# A nanobody against a nematode SUMO

An aspartate sits on a loop at the edge of the binding site, with two arginines nearby and a largely hydrophobic stretch of β-sheet beside them. This surface belongs to the small ubiquitin-related modifier (SUMO) of Panagrolaimus sp. JU765, and the binder is a 116-residue nanobody. Every structure and binding outcome here comes from computation rather than experiment.

Target: MSENEQKPQNNAEGGGIQAQDYIKLIVVGLDGIEVHFRVKYGASMEKLKKSYCECTGLHVNCFRFLFDGSRFGDEDTPKTLEMEENDVVQTFPELPCCLRCATAMKQK

Starting binder: EVQLQASGGGLVQAGGSLRLSCAASRSLSSFYSAGWYRQAPGKQRELVASISRRGNTDYPDSVKGRFAISRDNAENTVYLQMNSLKPEDTAVYYCNTLTSGARYFWGQGTQVTVSS

Numbering runs sequentially along each chain, without an antibody numbering scheme. In the starting model, the binder's CDR2 meets the target's Asp68 loop and its Arg64 and Arg71. CDR1 and CDR3 lie against the target's sheet, while framework residues cover target Leu30 and Phe92. Each variant is an edit of the working design, the best binder so far, and is compared with it.

## CDR3 and CDR2 across the site

The edit p.Gly101Arg replaces a CDR3 glycine that only grazes target Glu34. If it is made, the binder is predicted to bind about equally well, and the working design is unchanged. The arginine also just brushes Glu34. Opposite charges are close, but no salt bridge forms.

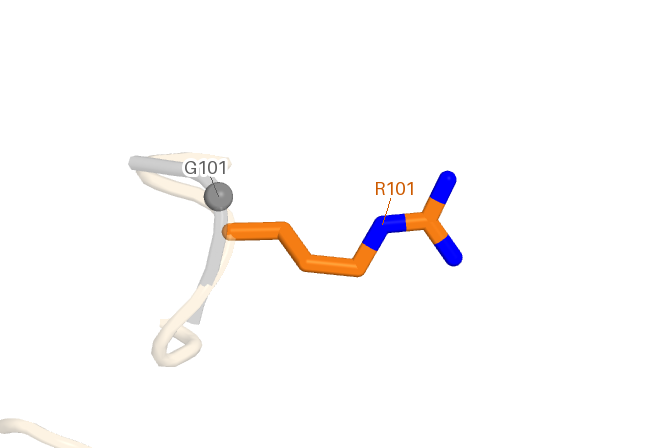
Close-up of p.Gly101Arg, with the old residue in gray and the new in orange; target residues would be blue, but none is close enough to draw. Dashes in these pictures mark polar contacts in a single prediction; some don't hold up in repeat predictions, and the text doesn't count them.

Binder Tyr104, in CDR3, packs against target Val28 and Leu30 and hydrogen-bonds to target Gln90. With p.Tyr104Leu, predicted affinity falls, so tyrosine stays. The variant has no reliable pose. Leucine is hydrophobic but lacks the ring and hydroxyl, which probably suit this mixed polar and nonpolar patch.

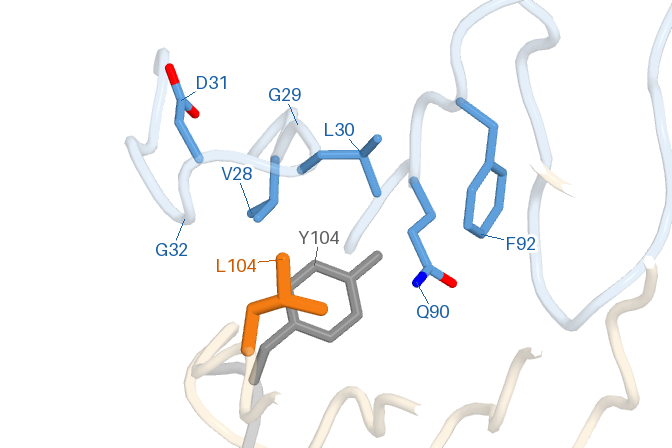
The edit p.Tyr104Leu among target residues including Val28, Leu30, Gln90 and Phe92.

Binder Arg53, in CDR2, makes only glancing contact with target Asp68. In the model, p.Arg53Lys renders the binder no more or less sticky, and it is not kept. Lysine retains the charge and makes no lasting contact, suggesting a peripheral position.

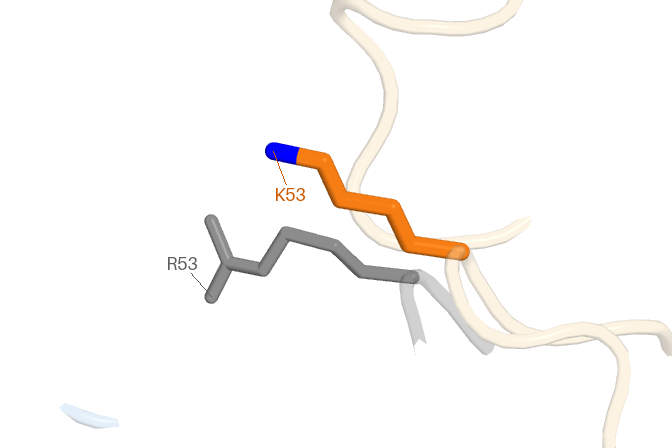
The edit p.Arg53Lys, with no target residue near enough to draw.

Binder Tyr59, also in CDR2, has no persistent contact with the target. The edit p.Tyr59Arg appears inconsequential for predicted binding and is set aside. The new residue hydrogen-bonds to target Arg71 through the backbone, an interaction that needs no particular side chain.

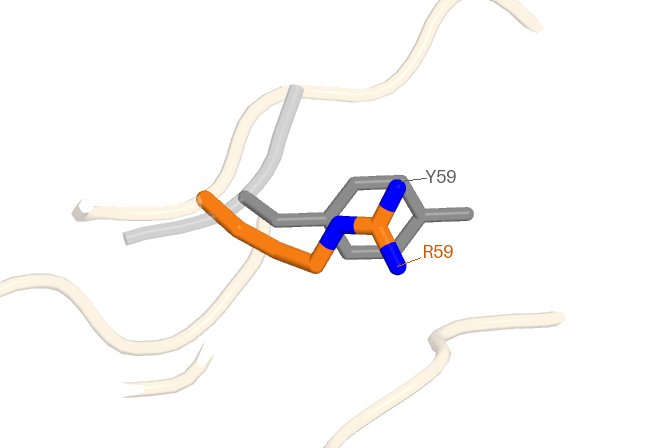
The edit p.Tyr59Arg, with no target residue in drawing range.

Binder Asn56, in CDR2, hydrogen-bonds to the backbone of target Asp68 and rests on target Gly69. The binder with p.Asn56Tyr is a weaker predicted hit than the working design and is dropped. Its placement is uncertain. A ring likely cannot reproduce the fit of a short amide against the loop backbone.

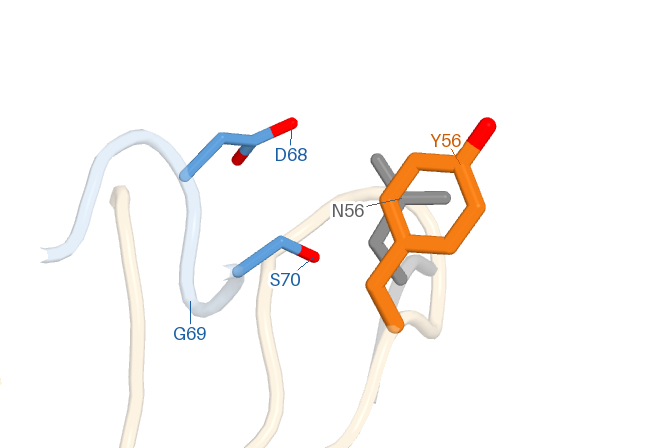
The edit p.Asn56Tyr beside target Asp68, Gly69 and Ser70.

The edit p.Tyr104Trp replaces the CDR3 tyrosine that touches target Val28, Leu30 and Gln90. Given this edit, the binder is expected to bind worse, so it is discarded. No dependable pose emerges. Aromatic character alone seems insufficient, perhaps because tryptophan is wider and holds its hydrogen-bond donor elsewhere.

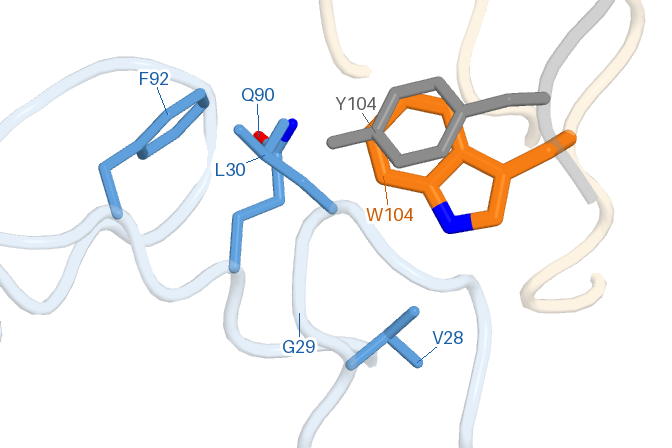
The edit p.Tyr104Trp near target Val28, Gly29, Leu30, Gln90 and Phe92.

The edit p.Tyr59Glu puts an acid in place of the binder tyrosine that has no steady target partner. If it is made, modelled binding is about the same, and Tyr59 remains. Glutamate makes a backbone hydrogen bond to target Arg71, as arginine does. Since opposite charges behave alike, this side chain probably contributes little.

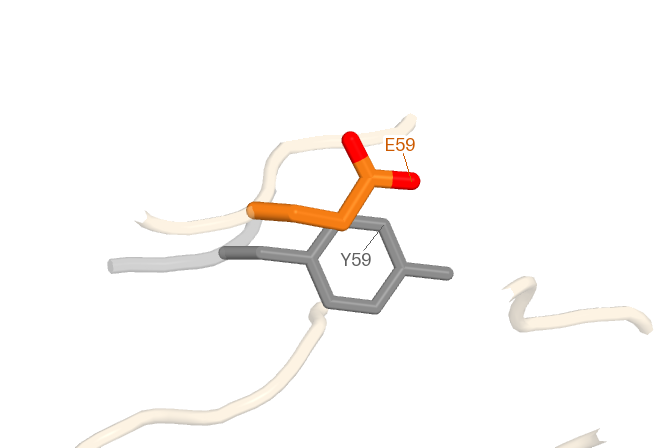
The edit p.Tyr59Glu, with no target residue close enough to show.

Binder Arg54, in CDR2, lies against target Asp68 and forms a salt bridge with it. With p.Arg54Tyr, computed affinity falls, and arginine is retained. The model cannot place this variant with confidence. Losing the positive partner of the aspartate is a likely cause.

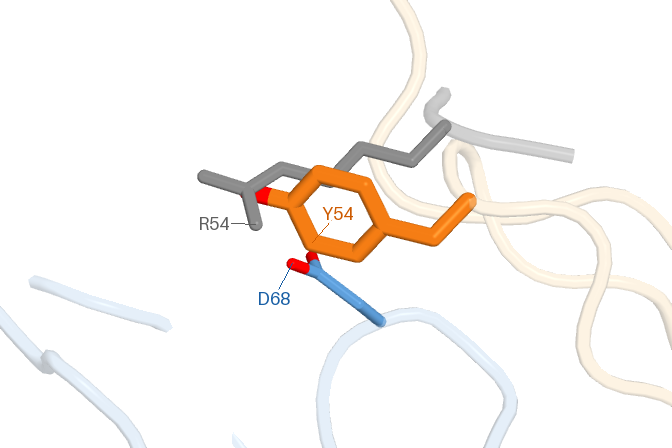
The edit p.Arg54Tyr next to target Asp68.

## The target's sheet and the neighboring loop

Binder Ala102, in CDR3, packs against target Glu34 and Val88. The edit p.Ala102Ile renders the binder stickier in the prediction, and this variant becomes the working design. Isoleucine keeps both contacts and reaches target Ile26 and Val28, while binder Tyr104 loses its contact with Val28. The larger, branched side chain probably buries hydrophobic surface that a methyl group leaves open.

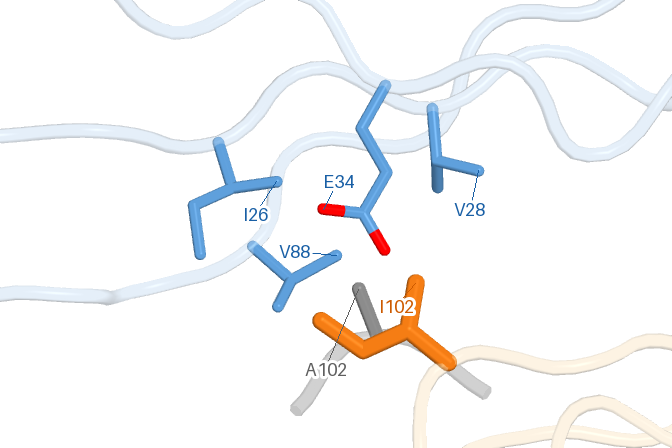
The edit p.Ala102Ile with target Ile26, Val28, Glu34 and Val88.

Binder Leu98, in CDR3, now packs against target Gln90. The edit p.Leu98Ile appears strongly detrimental to predicted binding and is not carried forward. There is no trustworthy pose to inspect. The two residues are isomers, so shape is the likely issue: isoleucine branches nearer the backbone and may fit poorly here.

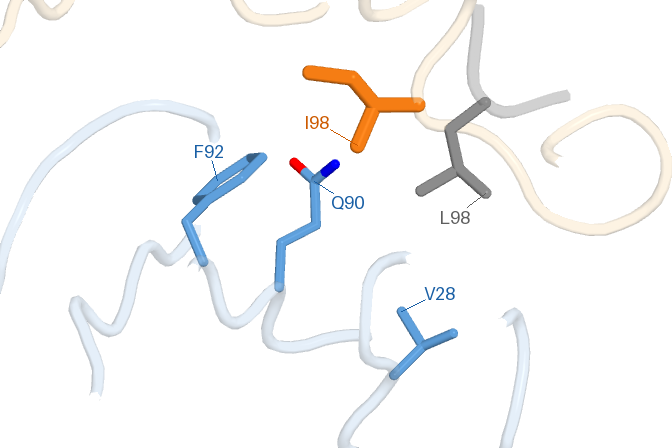
The edit p.Leu98Ile, laid onto the earlier design's pose, with target Val28, Gln90 and Phe92.

The edit p.Asn56Trp replaces the binder amide that touches target Gly69 and the Asp68 backbone. The binder with it is a much weaker predicted hit, so Asn56 stays. As with tyrosine, the pose is unresolved, and a bulky ring seems a poor substitute for a compact polar contact.

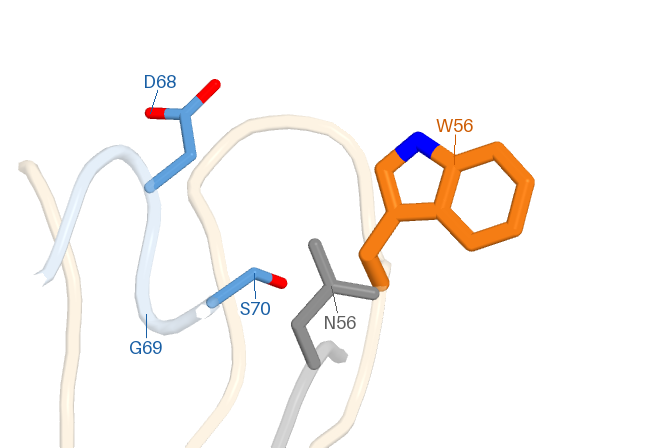
The edit p.Asn56Trp beside target Asp68, Gly69 and Ser70.

Binder Ser52, in CDR2, sits against target Asp68 and hydrogen-bonds to both its side chain and its backbone. If given p.Ser52Leu, the binder is expected to bind far worse, and serine is kept. No convincing pose results. Leucine removes the hydroxyl and adds nonpolar bulk beside a charge, either of which could disrupt the fit.

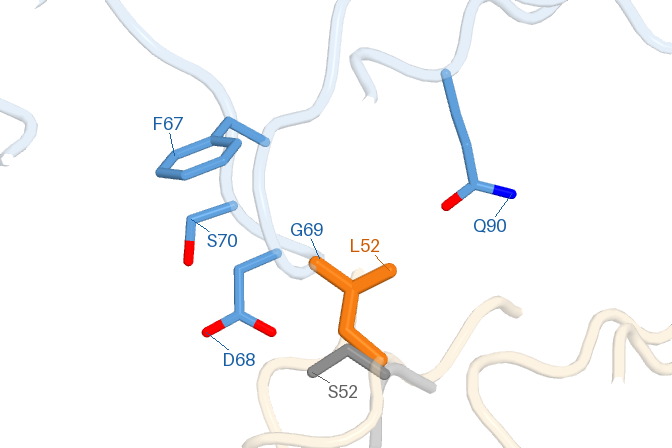
The edit p.Ser52Leu, laid onto the earlier design's pose, with target residues including Phe67, Asp68 and Gly69.

Binder Tyr104 still packs on target Leu30 and hydrogen-bonds to Gln90. If p.Tyr104Gln is made, the binder is predicted to bind far worse, and the working design stands. The binding geometry is uncertain. Glutamine can form hydrogen bonds, but presumably lacks tyrosine's reach and broad packing face.

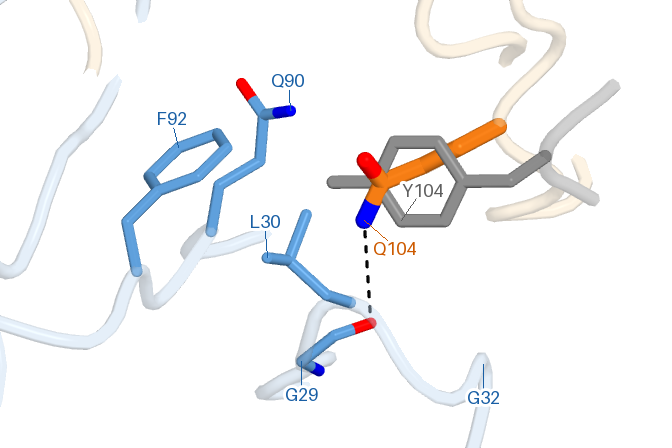
The edit p.Tyr104Gln near target residues including Leu30, Gln90 and Phe92.

## Around the target's arginines and Leu66

Binder Asp58, in CDR2, forms salt bridges with target Arg64 and Arg71 and packs against Leu66 and Arg71. With p.Asp58Tyr, predicted affinity rises, and the edit joins p.Ala102Ile in the working design. Tyrosine hydrogen-bonds to Arg64 and packs against all three residues. The salt bridges go, as does a backbone hydrogen bond between binder Tyr59 and Arg71. Exposed salt bridges compete with water, so a ring covering the leucine and the arginine side chains may be worth more.

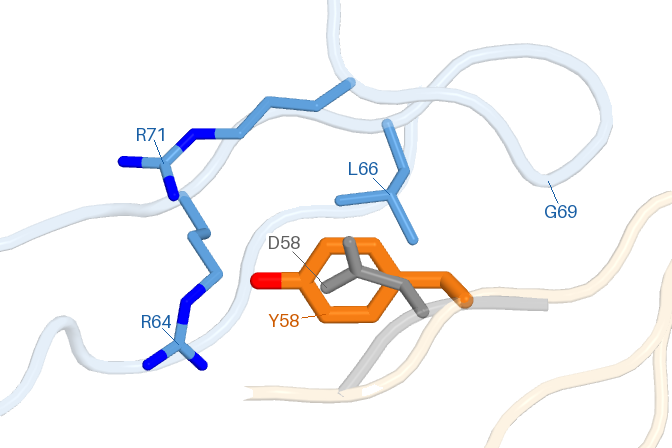
The edit p.Asp58Tyr with target Arg64, Leu66, Gly69 and Arg71.

Binder Ser50, in CDR2, has no sustained target contact. The edit p.Ser50Thr renders the modelled binder stickier and is carried into the working design. Threonine only skims target Leu66. Its extra methyl may fill a small gap or steady the binder's strand, but so faint a contact does not fully explain the gain.

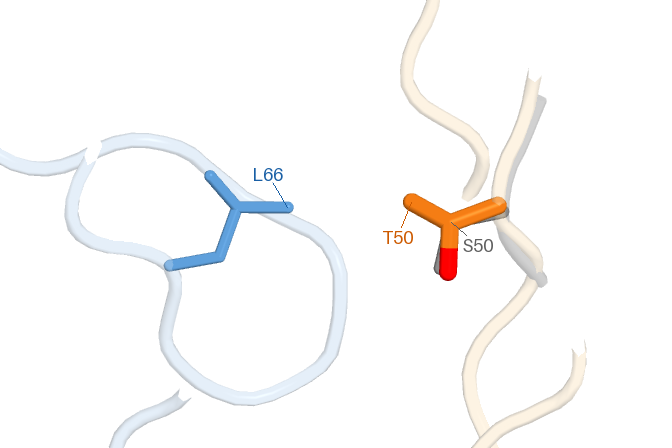
The edit p.Ser50Thr near target Leu66.

## The CDR3 and CDR2 flanks

The edit p.Tyr104Val shortens the binder residue that contacts target Leu30 and Gln90. It appears strongly detrimental to computed binding and is left out. Valine merely brushes target Leu30 and Asp31, and the pose shifts. Binder Ile102 loses target Ile26, and binder Ser52 loses its bond to the Asp68 backbone. Binder Asn56 trades packing on Gly69 for Asp68, while binder Gly101 gains a backbone hydrogen bond to target Glu34. Tyrosine's shape and hydroxyl together probably help hold the whole binder in register.

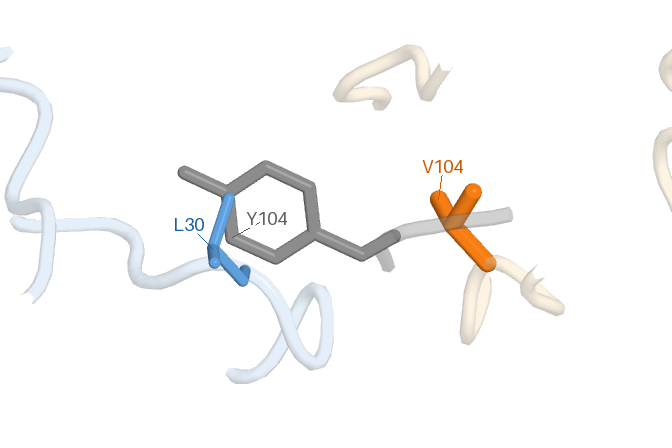
The edit p.Tyr104Val, with the old binder laid onto the new pose, beside target Leu30.

Binder Thr57, in CDR2, lightly touches target Gly69. The binder with p.Thr57Gly is a comparable predicted hit to the working design, which stays as it is. Glycine keeps that faint contact. Binder Ser52 loses its bond to the Asp68 backbone and binder Tyr58 its bond to Arg64, while binder Glu46 gains packing on target Leu95. These changes may offset each other.

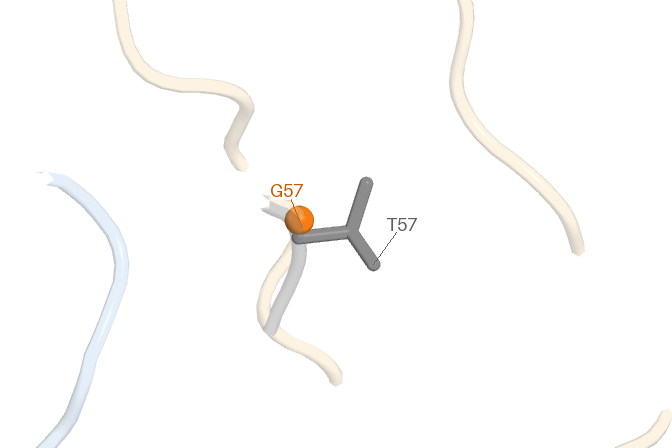
The edit p.Thr57Gly, with no target residue near enough to draw.

Binder Asn56 now hydrogen-bonds to both the side chain and backbone of target Asp68 and packs on Gly69. If given p.Asn56Gly, the binder is expected to bind worse, so asparagine stays. Glycine only grazes those two residues. With both larger and smaller replacements faring poorly, the amide's hydrogen bonds seem to matter, beyond simply avoiding bulk.

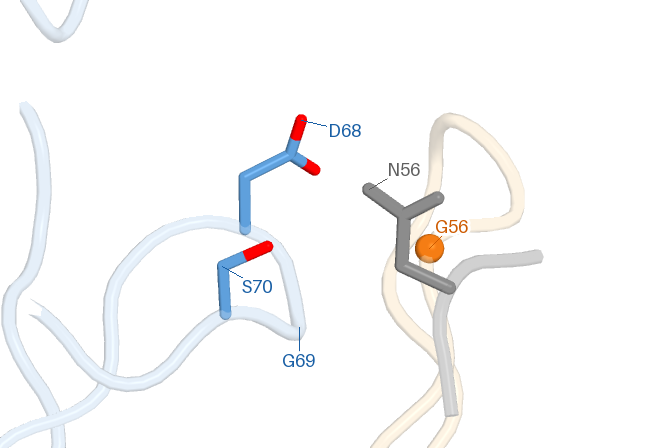
The edit p.Asn56Gly beside target Asp68, Gly69 and Ser70.

The edit p.Gly101Arg returns in the current working design, where binder Gly101 still just brushes target Glu34. If it is made, predicted binding is again about the same, and glycine remains. Arginine gains no firmer contact, suggesting that the position is poorly placed to use the nearby charge.

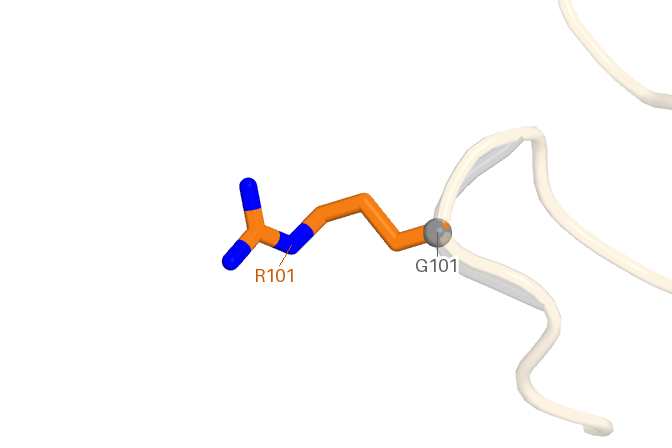
The edit p.Gly101Arg, with no target residue in drawing range.

## The assembled interface

The best design is p.Ser50Thr + p.Asp58Tyr + p.Ala102Ile. It is predicted to bind far better than the starting binder, with a confidently modelled interface.

Final binder: EVQLQASGGGLVQAGGSLRLSCAASRSLSSFYSAGWYRQAPGKQRELVATISRRGNTYYPDSVKGRFAISRDNAENTVYLQMNSLKPEDTAVYYCNTLTSGIRYFWGQGTQVTVSS

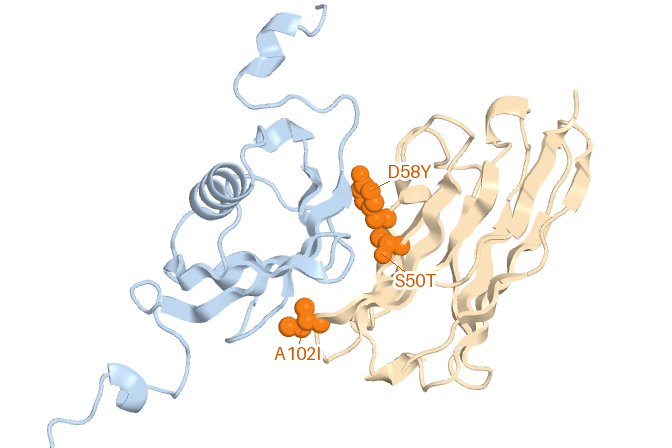
The whole final complex, with the target in pale blue, the binder in pale orange and the side chains that differ from the start as orange spheres.

## What this target wants

At the target's Asp68 loop, the predictions favor compact hydrogen-bonding side chains at binder positions 52 and 56, serine and asparagine, with arginine at 54 to pair with the charge. Over the sheet, they favor isoleucine at 102 to cover target Ile26, Val28 and Val88, leucine at 98 against Gln90, and tyrosine at 104 to span Leu30 and Gln90. Beside target Arg64, Leu66 and Arg71, they prefer tyrosine to aspartate at 58, and threonine to serine at 50.

Other binder contacts persist but are untested: Tyr32 on target Val88, Ser33 bonded to Gln90, and framework Tyr37, Leu47 and Trp106 over Leu30 and Phe92.

The predictions argue against bulky or nonpolar replacements around Asp68, removing the amide at 56, isoleucine at 98 and every substitute tried at 104. The edits tried at binder positions 53, 57, 59 and 101 make little computed difference, and a nearby opposite charge is not enough to promise a gain.